Nanobody edits against a dinitrogenase iron-molybdenum cofactor biosynthesis protein

The starting design was a nanobody modelled against a dinitrogenase iron-molybdenum cofactor biosynthesis protein, or possibly one domain of it.

Target: MKIAVSATDGNMDAMVDMRFGRCAYFVIVEVEGNEIKGYEAVRNPSTAAMRGAGIQAAQMVANKGAEVVIAGNVGPNAFDVLSGAGLKIVTGVGGVTVREAVQKYLNGELRETRTPTPPGFGRGWGRRMGKGRRW

Starting nanobody: QVQLQESGGGLVQAGGSLRLSCAASGRSDALHAMAWFRQTPGKEREFVAAIIPRLELLLYADSVKGRLTISRGNAKNTVSLQMNVLKPDDTAVYYCAALFIYDGVYNLYWGQGTQVTVSS

The predicted pose of the binder on its target:
């Protein structure tokens, strides 16, 4: 199967990017059973998009044949596209490398997210204390 | 529970056309997207096309662009896939999928599939 990870650079040792639609790269990791078999780095053309970055990124990831997405945050529009294309979505992943994120997923340490990340308002921005808070 | 029924599959010669249809039960105001997937034996299920009305968005896999067209049907919760200029590589079981949102939770439901066979 293929796992797409939002990344700050195009390799397995890059950090997971907190944003889905505007991450620098998607690292498409090929996995068989519990083994990483390889990866493809894809420069995200939507990084500089004025509008629709999440939708464009989600379309590209789906077209690469990914079955799982791992990212920090996925907004409602990207979530709709990824879900409509049948991808399993894992959010809230940060502070780790692409390799670590994939290993955590394969080890069952990450759970599928069935609700999108709220837009950048509410309790998450500016009021987050940095640890143990979700938003 | 949400149930989906595909129809319109069959045998067709290369270059020919088929129209697939799918109807999903369930509340239409909770239906968020409908999609088509396909699977050949020994391979993973692959995305073909989706329609997401709220975003006014049609999605197509690169392998099918320009040949396959997804559209909404006239009846509630229906989708069609018009398949033109069919190739032997299009031979697969085609699955309909419907995305419903209940209480903010996204749920994807699947049909049982319809066989499409394209002979050379």
């Amino acid at each position: 199967m293929k796992i797409a990870v939002s990344a700050t650079d195009g390799n397995m040792d890059a950090m997971v990017d907190m944003r889905f639609g505007r991450c620098a790269y998607f690292v498409i990791v090929e996995v068989e059973g519990n083994e990483i078999k390889g990866y493809e780095a894809v420069r995200n053309p939507s990084t500089a998009a004025m509008r629709g970055a999440g939708i464009q990124a989600a379309q590209m990831v789906a077209n690469k044949g990914a079955e799982v997405v791992i990212a920090g945050n996925v907004g409602p529009n990207a979530f709709d596209v990824l879900s409509g294309a049948g991808l399993k979505i894992v959010t809230g992943v940060g502070g780790v490398t692409v390799r670590e994120a994939v290993q955590k997923y394969l080890n069952g340490e990450l759970r599928e997210t069935r609700t999108p990340t709220p837009p950048g308002f509410g309790r998450g921005w500016g009021r987050r204390m940095g640890k143990g808070r979700r938003w | 529970q949400v149930q989906l029924q595909e129809s319109g599959g069959g045998l067709v010669q290369a270059g020919g056309s088929l129209r697939l249809s799918c109807a999903a039960s369930g509340r239409s105001d909770a239906l968020h997207a409908m999609a088509w997937f396909r699977q050949t034996p020994g391979k993973e299920r692959e995305f073909v096309a989706a329609i997401i009305p709220r975003l006014e968005l049609l999605l197509y896999a690169d392998s099918v662009k320009g040949r396959l067209t997804i559209s909404r049907g006239n009846a509630k919760n229906t989708v069609s896939l018009q398949m033109n200029v069919l190739k032997p590589d299009d031979t697969a079981v085609y699955y309909c999928a419907a995305l419903f949102i209940y209480d903010g939770v996204y749920n994807l439901y699947w049909g049982q599939g319809t066989q499409v066979t394209v002979s050379s």

The nanobody lay across the target helix running from Pro76 to Ala85. Its CDR1 and CDR2 met target Asp80, framework Phe37 and Phe47 covered target Ala85, and CDR3 reached the target loop around Arg114. Numbering is sequential along each chain, not an antibody scheme, and residues are the nanobody's unless assigned to the target. All structures and binding effects are computed estimates that would need confirming by experiment. Each step was built on, and compared with, the best design so far, called the reference.

Step 1. Y106D and L108Y changed CDR3. Tyr106 had packed on target Phe79, Asp80, Ser83 and Pro116 and hydrogen-bonded to Asp80, while Leu108 had grazed target Ser83 and Gly86. The pair was predicted to reduce affinity sharply. No reliable pose emerged, perhaps because a broad ring had given way to a short acid beside an acidic target residue.

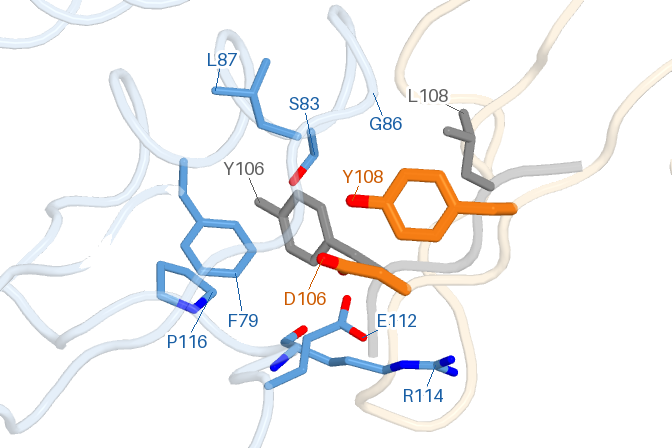
Y106D and L108Y overlaid on the reference pose near target Phe79, Ser83 and Arg114, with old side chains gray, new ones orange and target residues blue. In every panel, a dashed line is a polar contact in that particular model; the text follows the consensus of the predictions, so the two can differ.

Step 2. H32F, I52L, L99G and Y106P spanned all three CDRs. His32 and Tyr106 had hydrogen-bonded to target Asp80, and Ile52 and Leu99 had rested on target Val81 and Ser83, respectively. For predicted binding, the set was highly detrimental. The complex could not be modelled with confidence. Neither phenylalanine nor proline can donate those hydrogen bonds, which may have contributed.

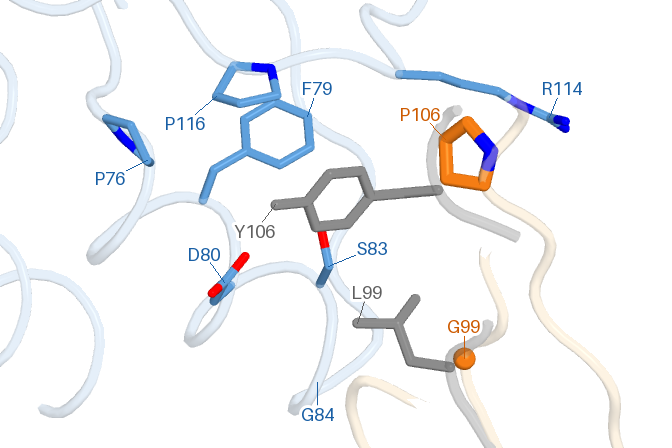
Y106P and L99G overlaid on the reference pose near target Phe79, Asp80 and Ser83.

Step 3. I52V, R54L and L58M altered CDR2. Ile52 had contacted target Val81, Arg54 had formed a salt bridge with target Asp80 and a hydrogen bond to target Asn77, and Leu58 had brushed target Gln59. As a result of these edits, much predicted affinity was lost. The pose became uncertain, plausibly because leucine supplies neither of the arginine's polar interactions.

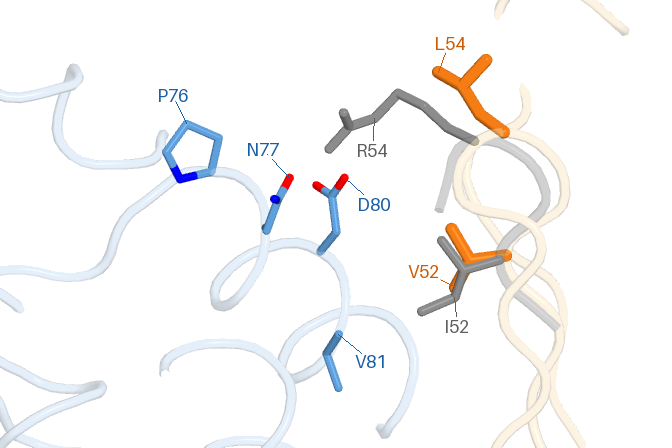
R54L and I52V overlaid on the reference pose near target Asn77, Asp80 and Val81.

Step 4. H32R replaced the histidine bonded to target Asp80, and Y102R replaced a CDR3 residue without steady contact. Computed binding increased, and this design became the reference. Arg32 formed a salt bridge with target Asp80, Arg102 made no lasting contact, and the Gly104 backbone bonded to target Thr115. Charge pairing may have helped, although that bridge appeared only intermittently in later models.

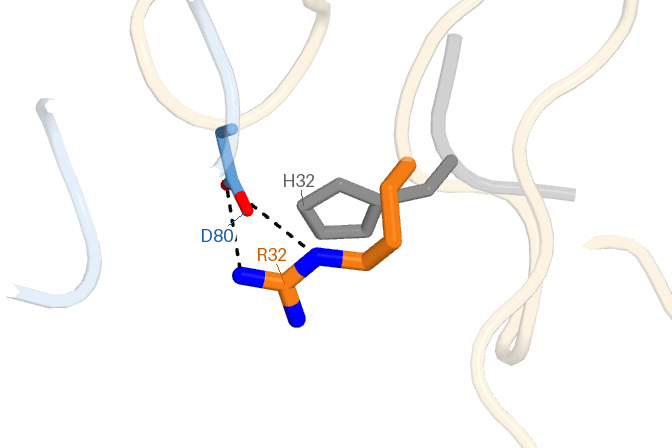
H32R beside target Asp80.

Step 5. R54L and L55T replaced the CDR2 arginine paired with target Asp80 and the leucine lying against target Ile55 and Asn77. The binder was predicted to hold on far more loosely than the reference. No dependable pose was found. Losing a charge pair along with neighbouring nonpolar contact was a likely cause.

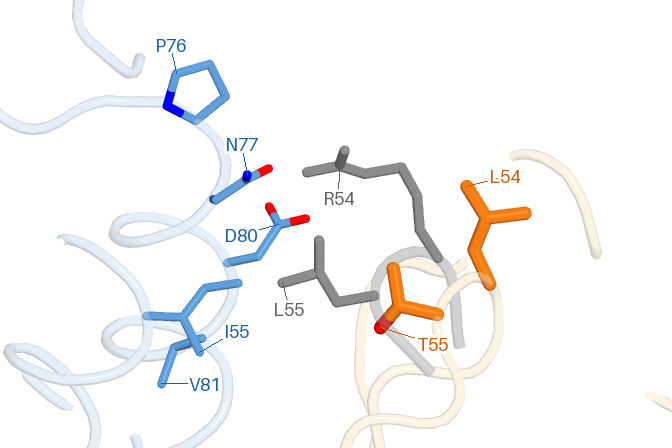
L55T and R54L overlaid on the reference pose near target Ile55, Asn77 and Asp80.

Step 6. A35G, P53V, F100Y and L108H changed peripheral positions. Ala35 had grazed target Gly84, Leu108 had grazed target Ser83 and Gly86, and the other two had no steady contact. The set was classed as affinity-enhancing in the prediction and was carried forward. His108 packed on target Ser83 and hydrogen-bonded to its backbone, while the other new residues made no stable contact. A polar ring may suit the exposed backbone near this helix end, though its effect was not isolated.

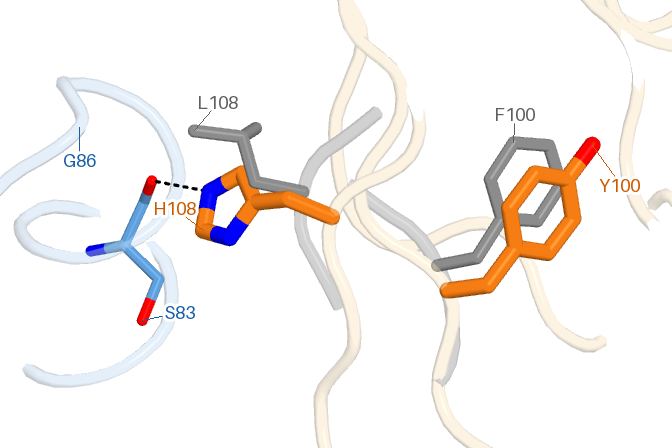
L108H and F100Y near target Ser83 and Gly86.

Step 7. A50V, L99V and I101V introduced three valines. Ala50 had only skimmed target Gly84, Leu99 had packed on target Ser83, and Ile101 had no steady contact. The edits were beneficial for modelled binding and entered the reference. Val50 packed on target Gly84, and Val99 kept the serine contact. Arg54 also bonded to the backbone of target Pro76, and Phe47 reached target Ala62, although Leu59 left target Val81. Valine plausibly filled space over the glycine, which has no side chain.

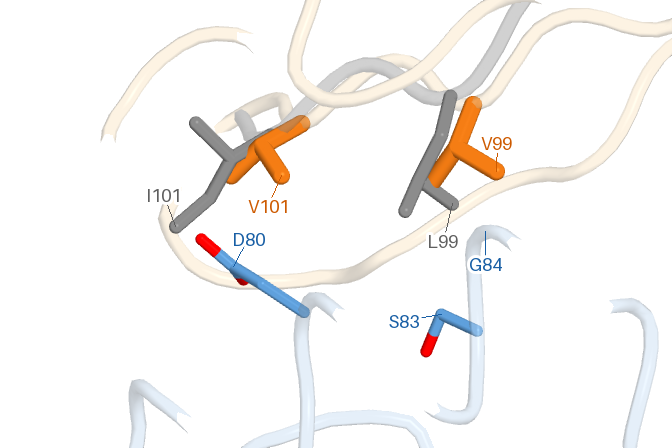
L99V and I101V near target Asp80, Ser83 and Gly84.

Step 8. V50L, I52T, R54S and G104S were combined. Val50 had covered target Gly84, Ile52 had packed on target Asp80 and Val81, Arg54 had bridged to that aspartate, and the Gly104 backbone had bonded to target Thr115. Predicted affinity fell steeply. Leu50 touched more of the helix, and Thr52 and Ser104 preserved their contacts, but Ser54 hardly reached the target. The missing arginine interactions probably mattered, even with Arg32 pairing with target Asp80.

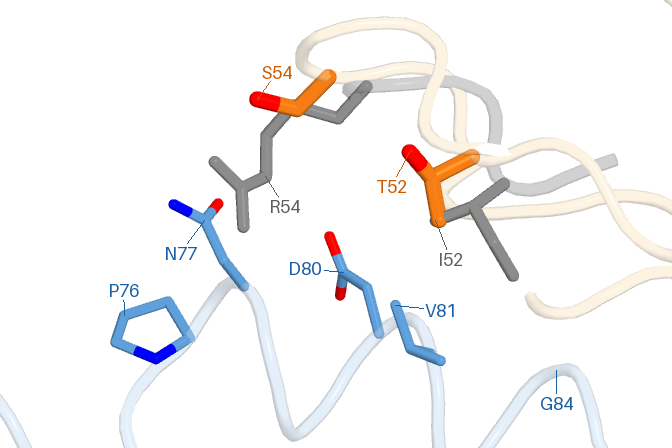
I52T and R54S near target Asn77, Asp80 and Val81.

Step 9. A33V, L57Q and N107D replaced residues in light contact: Ala33 with target Gly84, Leu57 with target Ile55, Gln59 and Val81, and Asn107 with target Arg114. The computed change in binding was a large decrease. Yet Val33 packed on the glycine and Asp107 formed a salt bridge with the arginine. Gln57 no longer touched target Val81, and Tyr60 lost a backbone bond to target Asn63, but the contacts did not clearly explain the size of the drop.

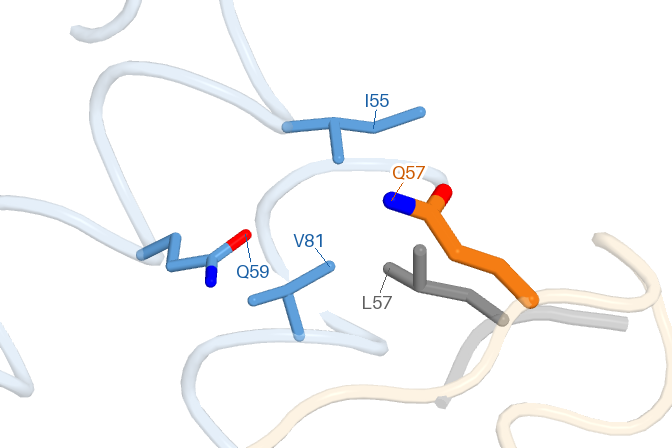
L57Q near target Ile55, Gln59 and Val81.

Step 10. V50N and Y106Q replaced the valine over target Gly84 and the tyrosine spanning the target's helix and Arg114 loop. The modelled hold was much looser than that of the reference. Asn50 bonded to the glycine's backbone, and Gln106 bonded to target Asp80 and Ser83, but of the tyrosine's packing partners only target Phe79 remained. Added hydrogen bonds apparently did not make up for lost packing.

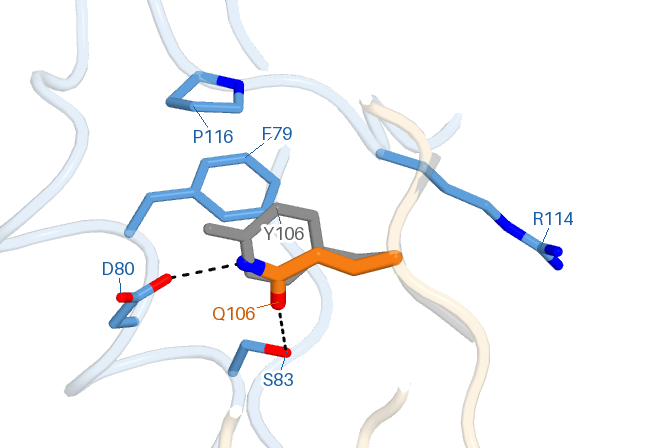
Y106Q among target Phe79, Asp80, Ser83, Arg114 and Pro116.

Step 11. V105I and Y109V changed CDR3, where Val105 had leaned on target Arg114 and Tyr109 had no steady contact. The pair was predicted to be roughly affinity-neutral and was not retained. Ile105 kept the same contact and Val109 added none, suggesting some tolerance at both positions.

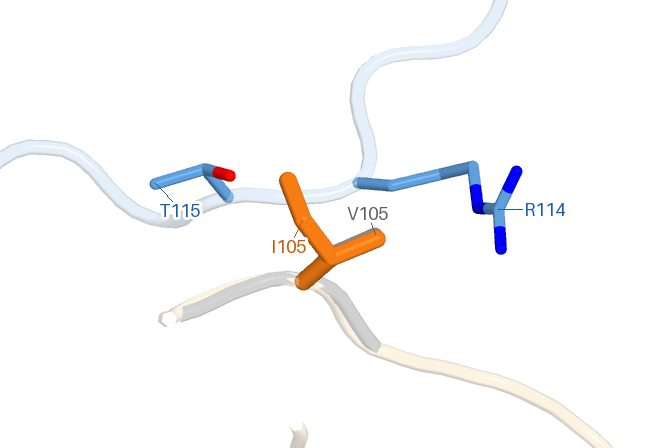
V105I near target Arg114 and Thr115.

Step 12. I52W, L59Y and H108T replaced the isoleucine on target Asp80 and Val81, the leucine on target Gln59, and the histidine bonded to target Ser83. The edits were strongly detrimental to predicted binding. No convincing pose remained. Two large rings may have crowded CDR2, while threonine may have been too short to replace the histidine.

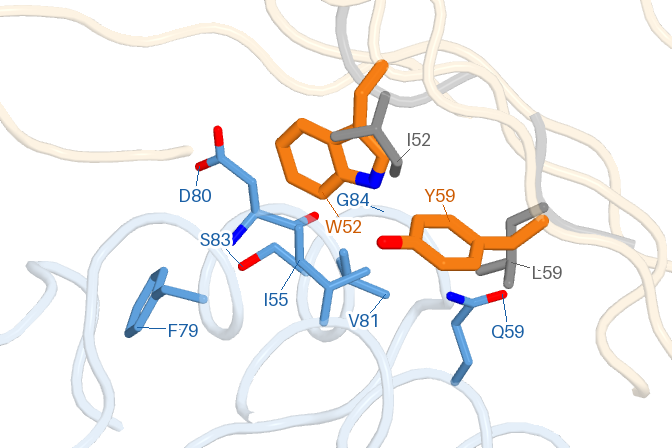
I52W and L59Y overlaid on the reference pose near target Gln59, Asp80 and Val81.

Step 13. R54T, L55M and Y106D replaced two partners of target Asp80, along with the leucine on target Ile55 and Asn77. A large amount of computed affinity was lost. Met55 extended its packing to target Asp80 and Val81, but Thr54 scarcely touched the aspartate and Asp106 made only a hydrogen bond to target Ser83. The shorter side chains probably gave up more than methionine recovered.

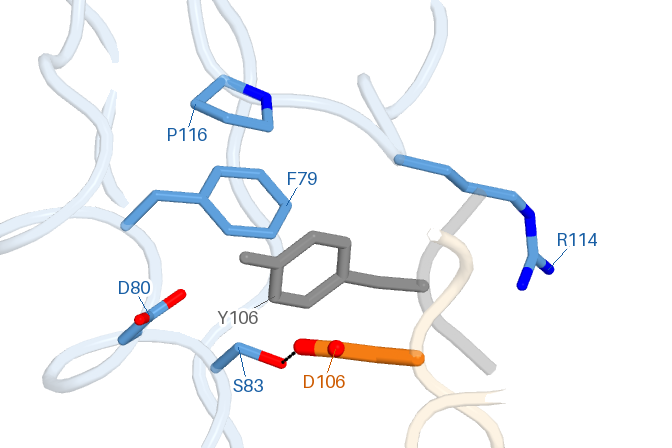
Y106D near target Phe79, Asp80, Ser83 and Pro116.

Step 14. R54G and Y106T again changed those partners of target Asp80, while V99L and V105A replaced valines on target Ser83 and Arg114, respectively. Predicted binding decreased. Gly54 made no steady contact, Leu99 kept its packing, and Ala105 only brushed the loop. Thr106 bonded to the backbone of target Arg114 and touched target Pro116 but left the helix. Lost helix contacts likely contributed, though it was unclear why the decline was milder than in step 13.

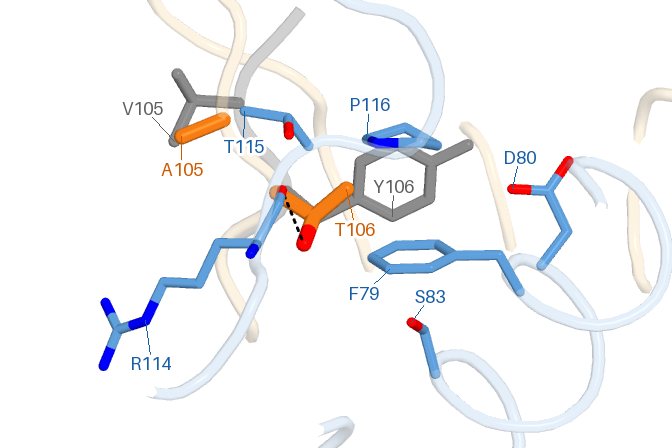
Y106T and V105A near target Asp80, Arg114 and Pro116.

Step 15. R54I and Y106F replaced two hydrogen-bond donors to target Asp80, and L59I and V105N replaced residues on target Gln59 and Arg114, respectively. The binder was expected to hold on much more loosely than the reference. Phe106 retained most of the ring packing, Ile59 added target Val81, and Asn105 kept its contact, but Ile54 made no steady one. With both donors gone, packing seemed insufficient, even alongside an Arg32 salt bridge.

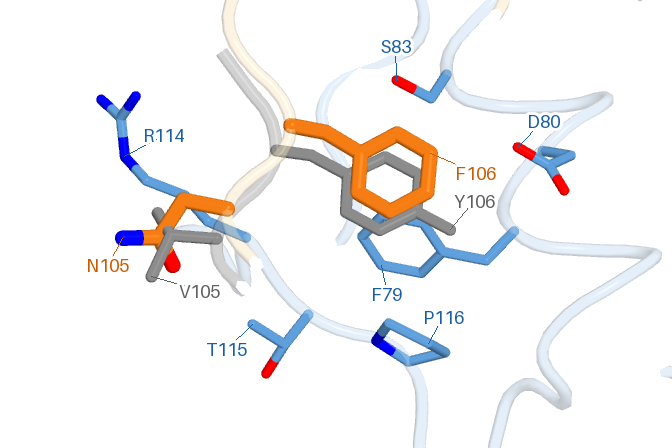
Y106F and V105N near target Phe79, Asp80 and Arg114.

Step 16. I52K and H108W replaced the isoleucine on target Asp80 and Val81 and the histidine on target Ser83. The prediction classed the pair as strongly affinity-reducing. No trustworthy pose was obtained. Lysine may have placed charge against the nonpolar valine, and tryptophan may have been too bulky for the helix end.

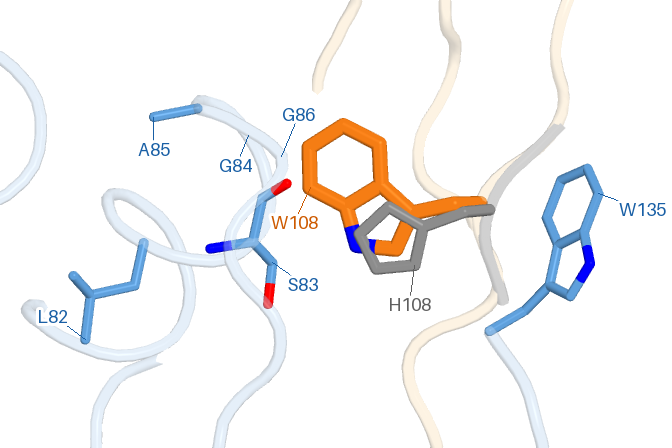
H108W overlaid on the reference pose near target Ser83, Gly84 and Gly86.

The best design was that of step 7, carrying H32R, A35G, A50V, P53V, L99V, F100Y, I101V, Y102R and L108H. It had a confidently modelled interface and was predicted to bind far better than the start.

Final nanobody: QVQLQESGGGLVQAGGSLRLSCAASGRSDALRAMGWFRQTPGKEREFVAVIIVRLELLLYADSVKGRLTISRGNAKNTVSLQMNVLKPDDTAVYYCAAVYVRDGVYNHYWGQGTQVTVSS

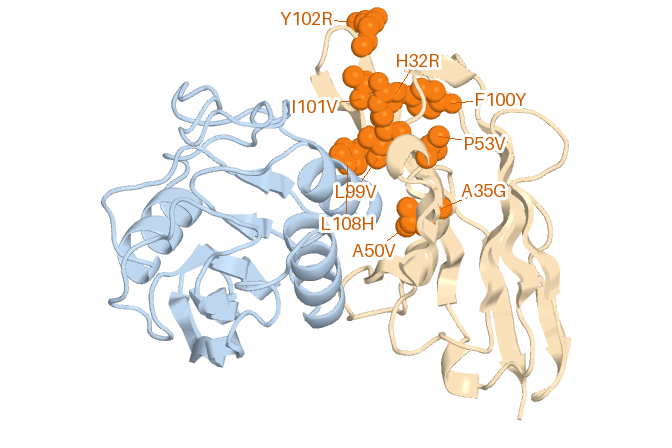
The final complex, with the target pale blue, the binder pale orange and side chains that differ from the start as orange spheres.

Because edits always came in groups, preferences at single positions remained inferences. The predictions favored a long, positive side chain at 54, as in Arg54, to engage target Asp80, Asn77 and Pro76. They also favored a hydroxyl-bearing ring at 106, as in Tyr106, to bond to target Asp80 while packing between helix and loop. Around these, they favored moderate aliphatic residues (Val50, Ile52, Leu55 and Val99) along the helix, a polar ring (His108) at target Ser83, and the retained framework phenylalanines over target Ala85. Arg32 belonged to a favorable step but made no steady final contact. The predictions disfavored every design that replaced Arg54, Tyr106 or Ile52, as well as those with a large aromatic at 108, and extra polar contacts elsewhere did not rescue lost packing.